# A minibinder at the tyrosine patch of a DUF1893 protein

A tyrosine projects from a helix of the DUF1893 domain-containing protein of a Clostridiales bacterium, with leucines, lysines and a loop aspartate around it. This patch was the site for a helical minibinder of 70 residues. All structures and effects described here were predicted by a model, and real binding may differ.

Target sequence: MNKIMTDNMKKAVNKLDQGGYTLVVVNGEREYTSKLSGVSPLLDIIKNAPEVLSGACVADKIVGKAAAVLFVYSGVKEVYAKTVSSYAVLVLKKAGINLVYEKKVPYIKNRAGTDICPMEKLVLDIGDPKAGAAALLKAGSPRAEGLS

Starting binder: QNYYKNLSEEEFEYELEGMRHMLKYYLKTGSESVLEDAYYMAEDAKDNPKLYKRFKKMIKETLKEYKKQQ

Co-folded model of the target and the binder:
């Protein structure tokens, strides 16, 4: 355990580990969990229930730049990452988000392990979290597009 | 002590690979956002003089190569 882990962070991490989740969000009395890969759970929350993320503590298995941009955009306060990319660390550090991680990697790979993940690639050239979130919402939210 | 002062060999190589990935992307695209990230990453590593020096050299060489391509 890192010495800067808050009570909410400890709660989120315990649930992530014990429940086999990829994402846990703790925000006061609210709690959200997902076992889905990638950023689709975050995109869904942003579209349908953004208050879940505002001021929240998040425990996540894999945090790349795409996830980090969405955390910043959503007003997430604290992030625990089992694995974080160099790109994500820079995003979260610039935004002043409290970050604890177990392992840092150069970048998040696609499923084949041959190149950077497509959602990561989409935001590499985008410095502004608002612009990054807009690009991700457009590209990665087929459900949101179907419901509009 | 901060993360950079006590890097293992594996962690050191991961840091180089991260910078390498950023600078390769810059060479392909001319992305000023990614170049800014590379500078930020280098400054963040100041407490490891060996890594900082390597990062600065990598950036310098990349900028020289980018100009050649223009």
């Amino acid at each position: 355990m890192n010495k800067i882990m808050t009570d909410n962070m400890k709660k989120a991490v315990n649930k992530l580990d014990q429940g086999g989740y990829t994402l846990v969000v703790v925000n006061g009395e609210r709690e959200y969990t997902s076992k889905l890969s990638g950023v689709s759970p975050l995109l869904d929350i942003i579209k349908n229930a953004p208050e879940v993320l505002s001021g929240a503590c998040v425990a996540d298995k894999i945090v790349g730049k795409a996830a980090a941009v969405l955390f910043v955009y959503s007003g997430v306060k604290e992030v625990y990452a089992k694995t974080v990319s160099s790109y994500a660390v820079l995003v979260l550090k610039k935004a002043g988000i409290n970050l604890v991680y177990e392992k840092k990697v150069p970048y998040i790979k696609n499923r084949a392990g041959t190149d950077i993940c497509p959602m990561e690639k989409l935001v590499l050239d985008i410095g502004d979290p608002k612009a990054g979130a807009a690009a991700l919402l457009k590209a990665g939210s087929p459900r949101a597009e179907g419901l509009s | 002590q901060n993360y950079y002062k006590n890097l293992s060999e594996e962690e050191f190589e991961y840091e180089l690979e991260g910078m390498r990935h950023m600078l390769k992307y810059y060479l392909k695209t001319g992305s000023e956002s990614v170049l800014e990230d590379a500078y930020y990453m280098a400054e963040d590593a100041k407490d490891n003089p060996k890594l900082y020096k390597r990062f600065k050299k990598m950036i310098k060489e990349t900028l020289k190569e980018y100009k050649k391509q223009q």

The binder's first helix lay across the target's Tyr87 and Pro106, and its second faced Leu90, Lys93 and Lys94. Each round tested a swap against the working design, the best version so far.

## The tyrosine and its helix

Round 1 tested H21F. The binder's first-helix His21 hydrogen-bonded to the target's Tyr87 and also touched Tyr107 and Ile116. The variant's predicted affinity decreased. Phenylalanine lay against the target's Ile116 and Leu124 but left Tyr87, probably because its ring has no hydrogen-bonding nitrogen.

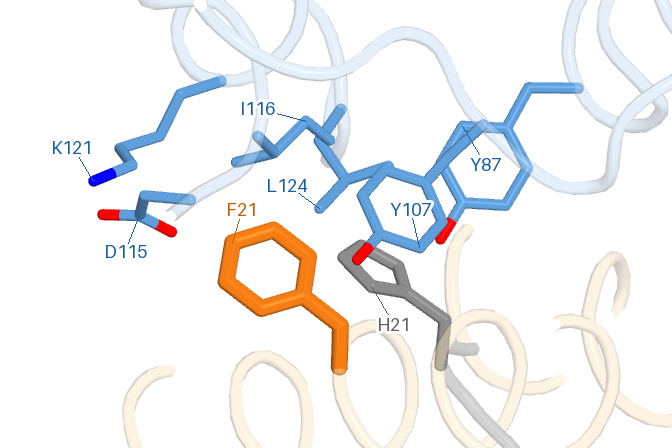
H21F near Tyr87, Tyr107, Ile116 and Leu124, with the old side chain gray, the new one orange and target residues blue. These views use one predicted model apiece and draw its polar contacts as dashes; the text counts only contacts that most of the models share.

Round 2 tried D37F on the binder's second helix, where Asp37 touched the target's Leu90 and formed a salt bridge with Lys94. There was reason to expect much weaker binding. The ring met the target's Tyr87 and Leu90, but the bridge disappeared and the binder shifted, suggesting too much bulk.

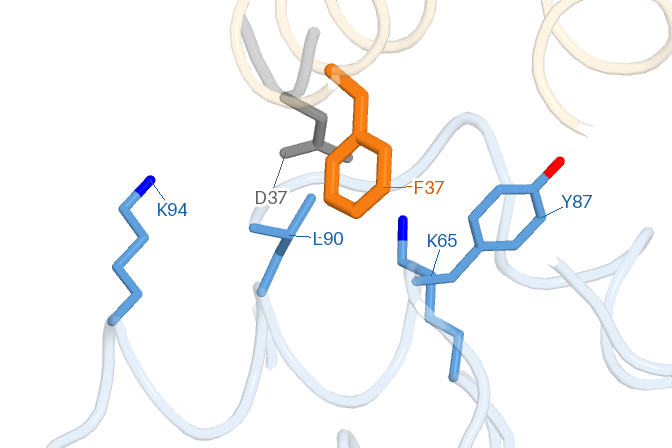
D37F near the target's Tyr87, Leu90 and Lys94.

In round 3, D37T replaced the same bridging aspartate. The model suggested a binder about as potent as the working design, which was kept. Threonine touched the target's Ser86 and Tyr87 in a shifted pose. A small residue could apparently do without the charge.

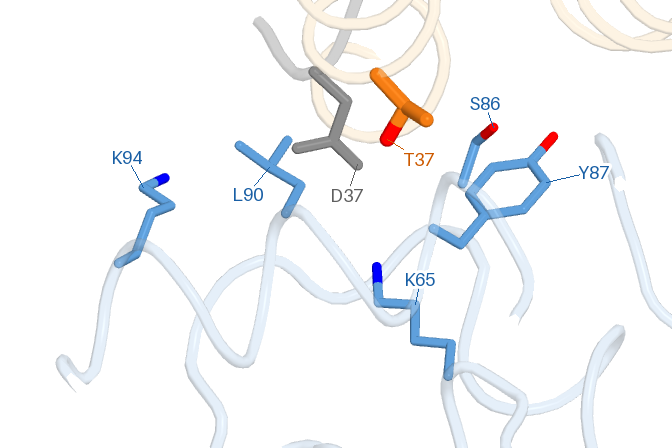
D37T near the target's Ser86, Tyr87 and Lys94.

## The loops and the lysines

Round 4 made E17D in the binder's first helix, where Glu17 rested on the target's Pro106. The variant seemed, in the model, to bind less strongly. Aspartate only grazed the proline, so losing a methylene probably cost useful reach.

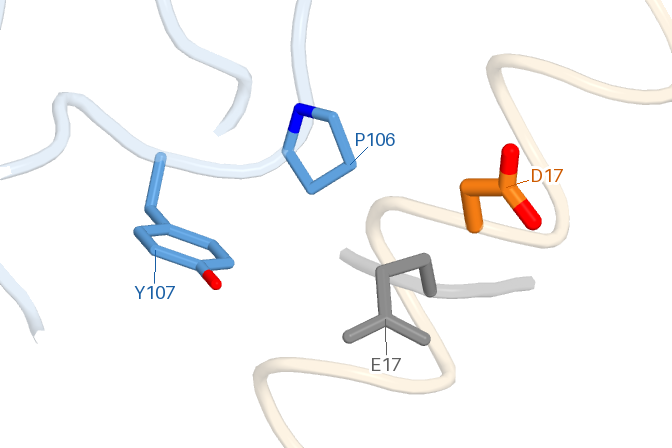
E17D beside the target's Pro106 and Tyr107.

Round 5 brought S31E to the loop between the binder's helices, where Ser31 hydrogen-bonded to the target's Asp125. From what the model said, binding likely diminished greatly. No reliable placement of the binder emerged. Replacing a hydrogen-bond donor with a larger, negative group plausibly set up repulsion with Asp125.

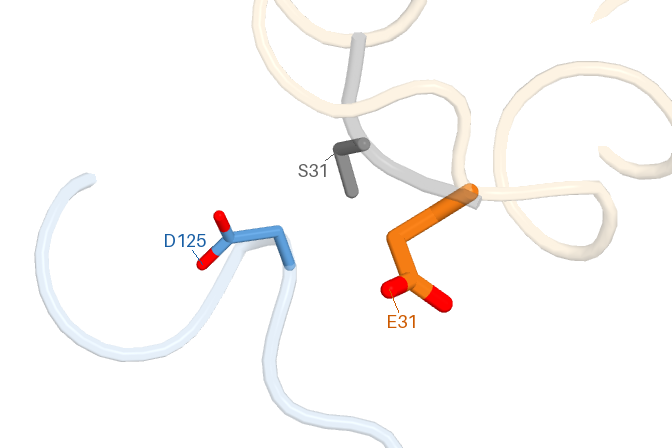
S31E with the target's Asp125.

Round 6 tested D37E, lengthening the binder acid that met the target's Leu90 and Lys94. Predicted affinity fell sharply. Glutamate paired with the target's Lys65 and gave up both former partners. With threonine tolerated and phenylalanine not, size seemed to matter more here than charge.

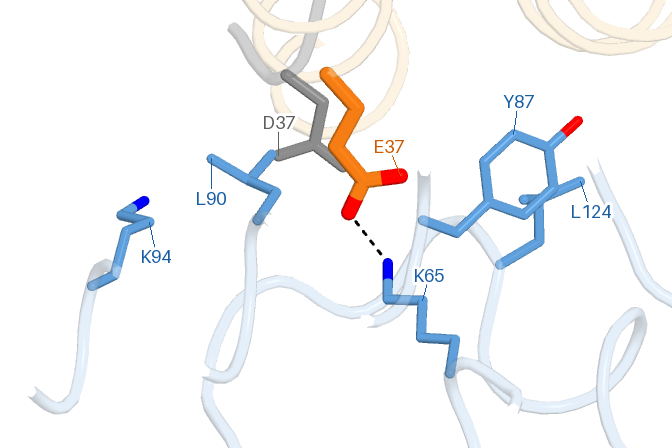
D37E near the target's Lys65, Leu90 and Lys94.

## The strand edge

Round 7 introduced Y14Q in the binder's first helix, where Tyr14 leaned on the target's Val105 and Pro106. There was reason to expect stronger binding, and Y14Q entered the working design. Glutamine only brushed the target's Lys104 and Pro106. The contacts did not explain the gain, though a flexible polar chain may suit this edge better than a ring.

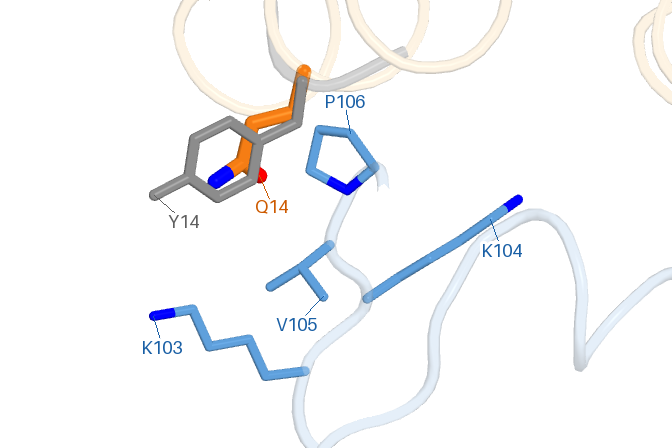
Y14Q beside the target's Lys104, Val105 and Pro106.

Round 8 tried E15F next door, where the binder's Glu15 lay along the target's Lys104 in a salt bridge. The swap was predicted to make the binder far less potent. Phenylalanine found no lasting partner, the pose moved, and the binder's Glu17 and His21 lost packing. The acid may have helped keep the first helix in register.

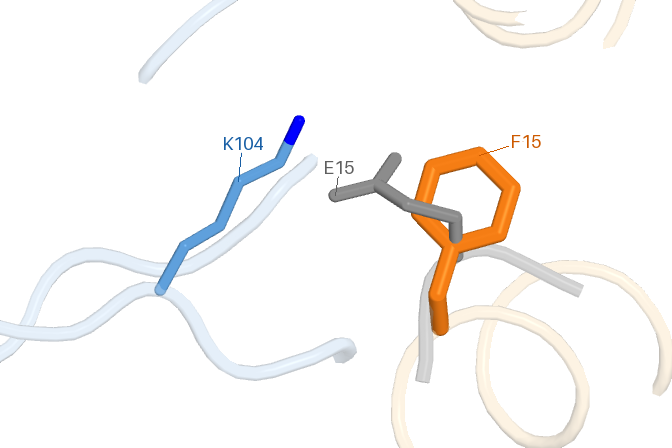
E15F opposite the target's Lys104.

## The central face

Round 9 placed M41W in the binder's second helix, where Met41 touched the target's Ser86 and Leu90. The modelled variant bound about as strongly as the working design and was not adopted. Tryptophan met the same residues, suggesting room for bulk but no reward for it.

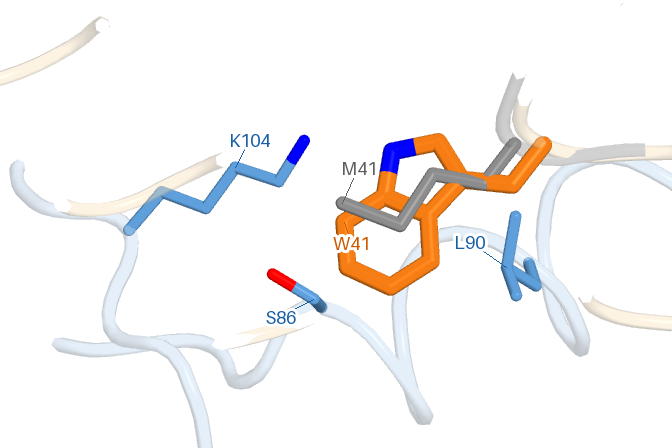
M41W beside the target's Ser86 and Leu90.

Round 10 repeated D37E, now alongside Y14Q, with the binder's Asp37 still meeting the target's Leu90 and Lys94. The model indicated that binding likely diminished greatly. Glutamate again traded both for the target's Lys65, supporting the idea that the longer chain fitted poorly.

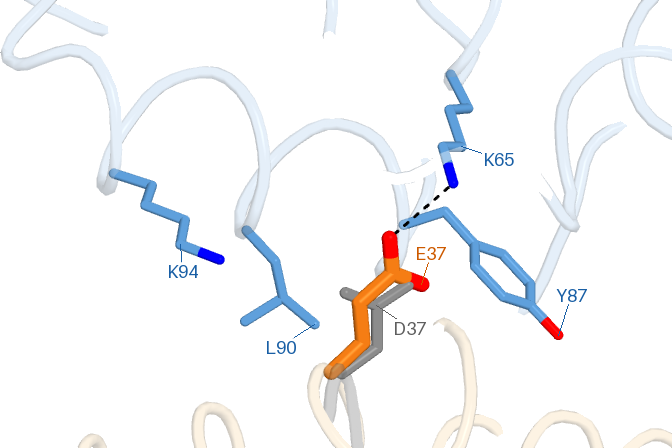
D37E among the target's Lys65, Tyr87, Leu90 and Lys94.

Round 11 tested H21I, removing the binder histidine that touched the target's Tyr107 and hydrogen-bonded to Tyr87. Predicted affinity dropped steeply. Isoleucine retained only Tyr107. Like phenylalanine, it lost hold of Tyr87, which suggested that a polar ring suited that tyrosine better than a hydrocarbon.

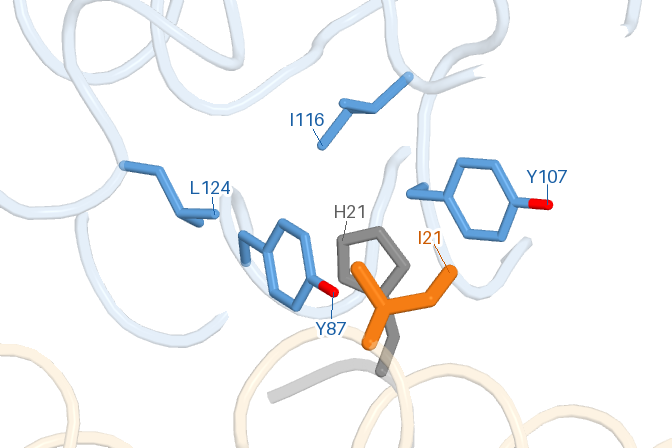
H21I near the target's Tyr87 and Tyr107.

Round 12 made V34I in the binder's second helix, where Val34 scarcely reached the target's Leu124. Binding was expected to be neither stronger nor weaker, and valine stayed. Isoleucine pressed against the target's Leu124 and Asp125, but the binder's Ser31 lost its hydrogen bond, perhaps cancelling the gain.

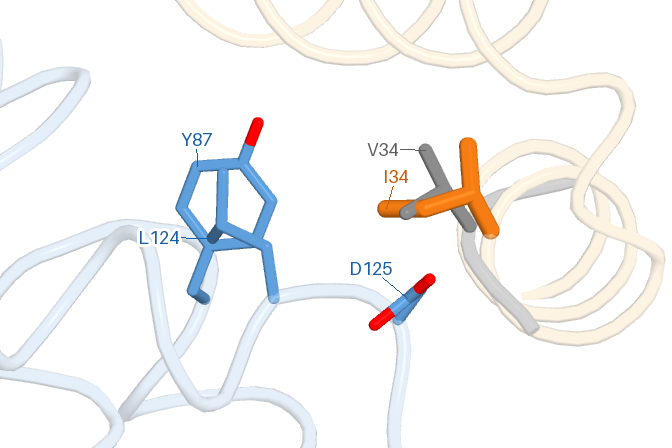
V34I beside the target's Leu124 and Asp125.

Round 13 tried M22V in the binder's first helix, where Met22 lay against the target's Ser86 and Tyr87. The prediction was for a far less potent binder. Valine kept only Tyr87, its branched chain probably unable to extend as methionine did.

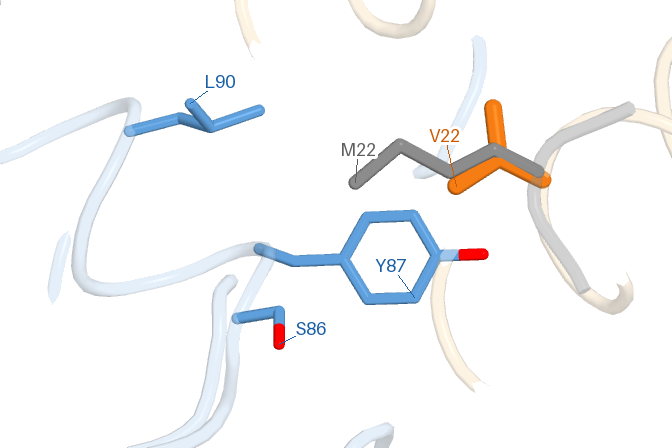
M22V near the target's Ser86, Tyr87 and Leu90.

## The amino-terminal loop and the first helix

Round 14 introduced K5L in the binder's amino-terminal loop, where Lys5 had no stable target contact. The variant seemed, in the model, to bind more strongly, and K5L joined Y14Q in the working design. Leucine had no stable contact either, but the binder's Tyr3 settled against the target's Val89, Lys93 and Tyr101. The benefit was probably indirect, through a rearranged loop.

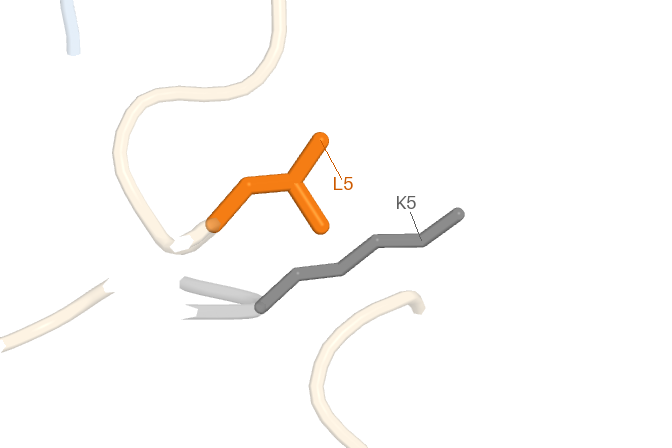
K5L, with no target residue close enough to be drawn.

Round 15 tested M22L. The binder's Met22 touched the target's Ser86 and Tyr87, and its backbone hydrogen-bonded to the latter. From what the model said, binding likely diminished. Leucine preserved the Tyr87 interactions but, like valine, missed Ser86, pointing to a need for a long, unbranched chain.

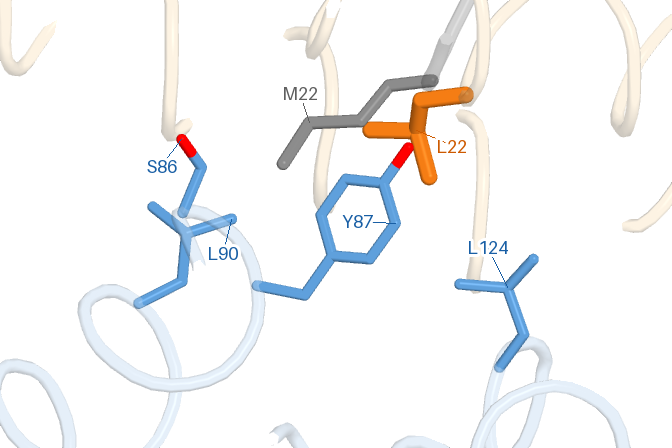
M22L near the target's Ser86 and Tyr87.

Round 16 made E17K, reversing the charge of the binder residue resting on the target's Pro106. Predicted affinity was maintained, and glutamate was kept. Lysine touched the proline too. Given the earlier loss with aspartate, length appeared to count for more than charge.

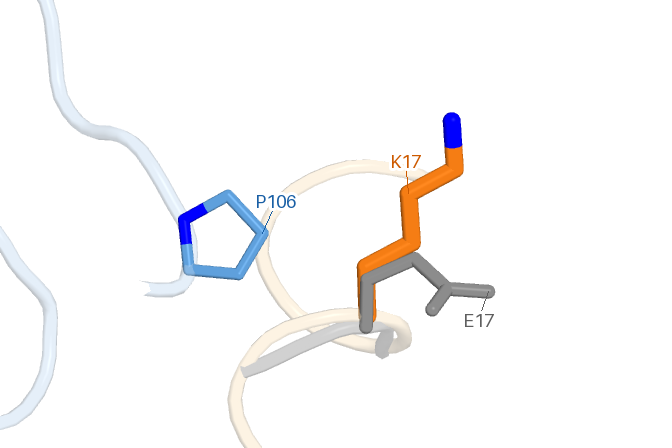
E17K beside the target's Pro106.

## The flanks and the center

Round 17 tried D44E in the binder's second helix, where Asp44 lay against the target's Lys93 in a salt bridge. There was reason to expect stronger binding, and D44E was carried forward. Glutamate made the same contacts, so any explanation was tentative. It may have reached the lysine more comfortably, and it generally favors helices more than aspartate does.

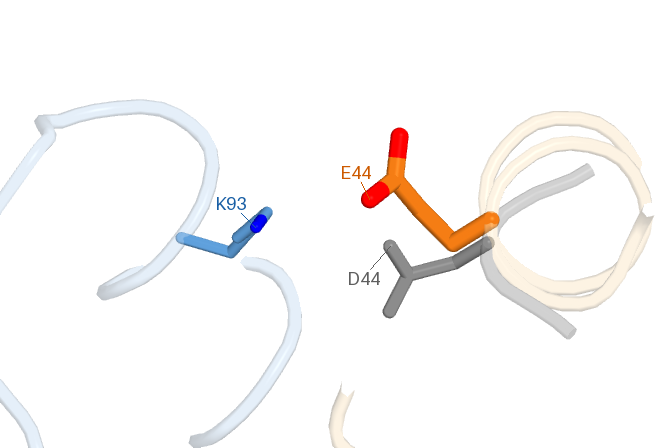
D44E opposite the target's Lys93.

Round 18 placed Y25T in the binder's first helix, where Tyr25 covered the target's Leu124 and Asp125 and hydrogen-bonded to the aspartate. The model suggested a less potent binder. Threonine retained only Leu124, its hydroxyl presumably too far from Asp125. New contacts there from the binder's Thr29 and Ser31 apparently did not compensate.

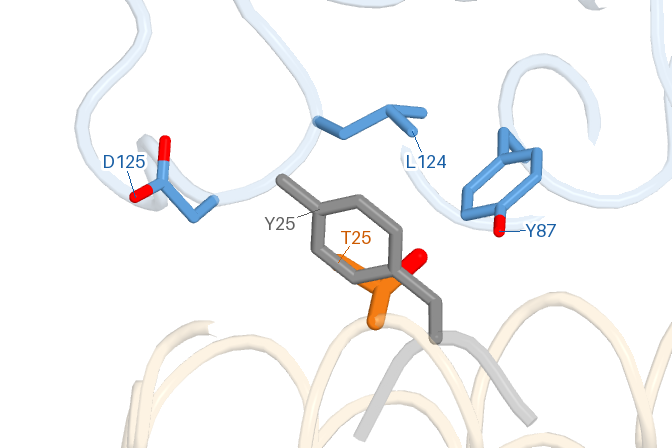
Y25T near the target's Leu124 and Asp125.

Round 19 revisited M22L, with the binder's Met22 now spanning the target's Ser86, Tyr87 and Leu90. The modelled variant bound far less strongly than the working design. Leucine held only Tyr87, and the binder's amino-terminal loop lost contacts too. Methionine's reach again seemed hard to replace.

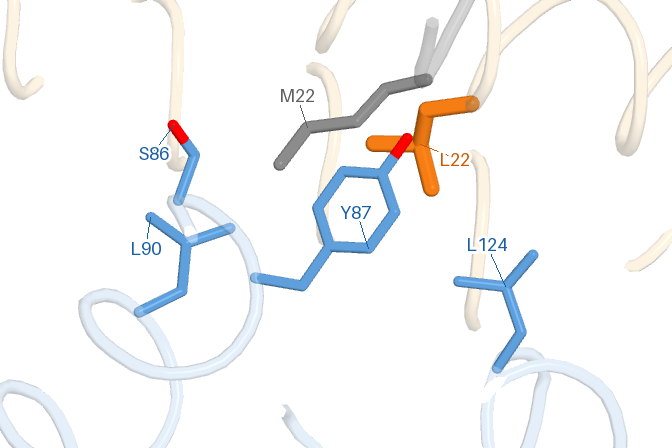
M22L among the target's Ser86, Tyr87 and Leu90.

## The whole interface

The best design carried K5L+Y14Q+D44E. It was predicted to bind far better than the starting design, with a confidently modelled interface.

Final binder: QNYYLNLSEEEFEQELEGMRHMLKYYLKTGSESVLEDAYYMAEEAKDNPKLYKRFKKMIKETLKEYKKQQ

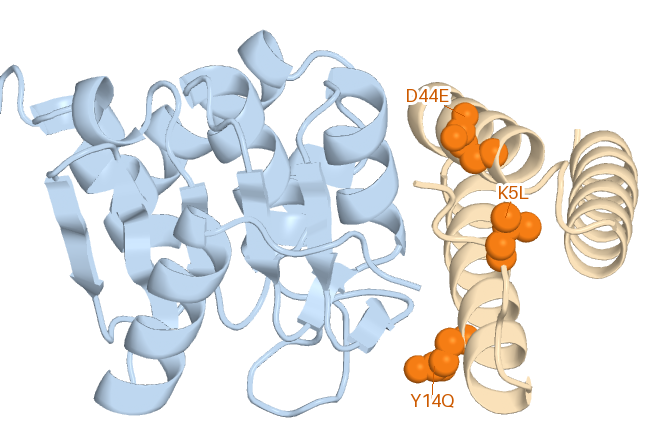
The final complex, with the target pale blue, the binder pale orange and the side chains changed from the start as orange spheres.

At the center, the predictions favored the binder's His21 for hydrogen bonding to the target's Tyr87, and a flexible Met22 across Ser86, Tyr87 and Leu90. Around the target's Asp125, they favored the binder's long Tyr25 and small Ser31 as donors. The target's lysines were well served by acids of suitable length: the binder's Glu15 for Lys104, Asp37 for Lys65 and Lys94, and Glu44 for Lys93.

At the binder's periphery, the model preferred glutamine to tyrosine at 14, a long chain of either charge at 17, and leucine at 5, which accompanied closer packing of Tyr3. Extra bulk at 34 or 41 brought no predicted gain. The predictions argued against hydrocarbons at 21, branched chains at 22, phenylalanine at 15, shorter residues at 17 or 25, an acid at 31 and larger residues at 37.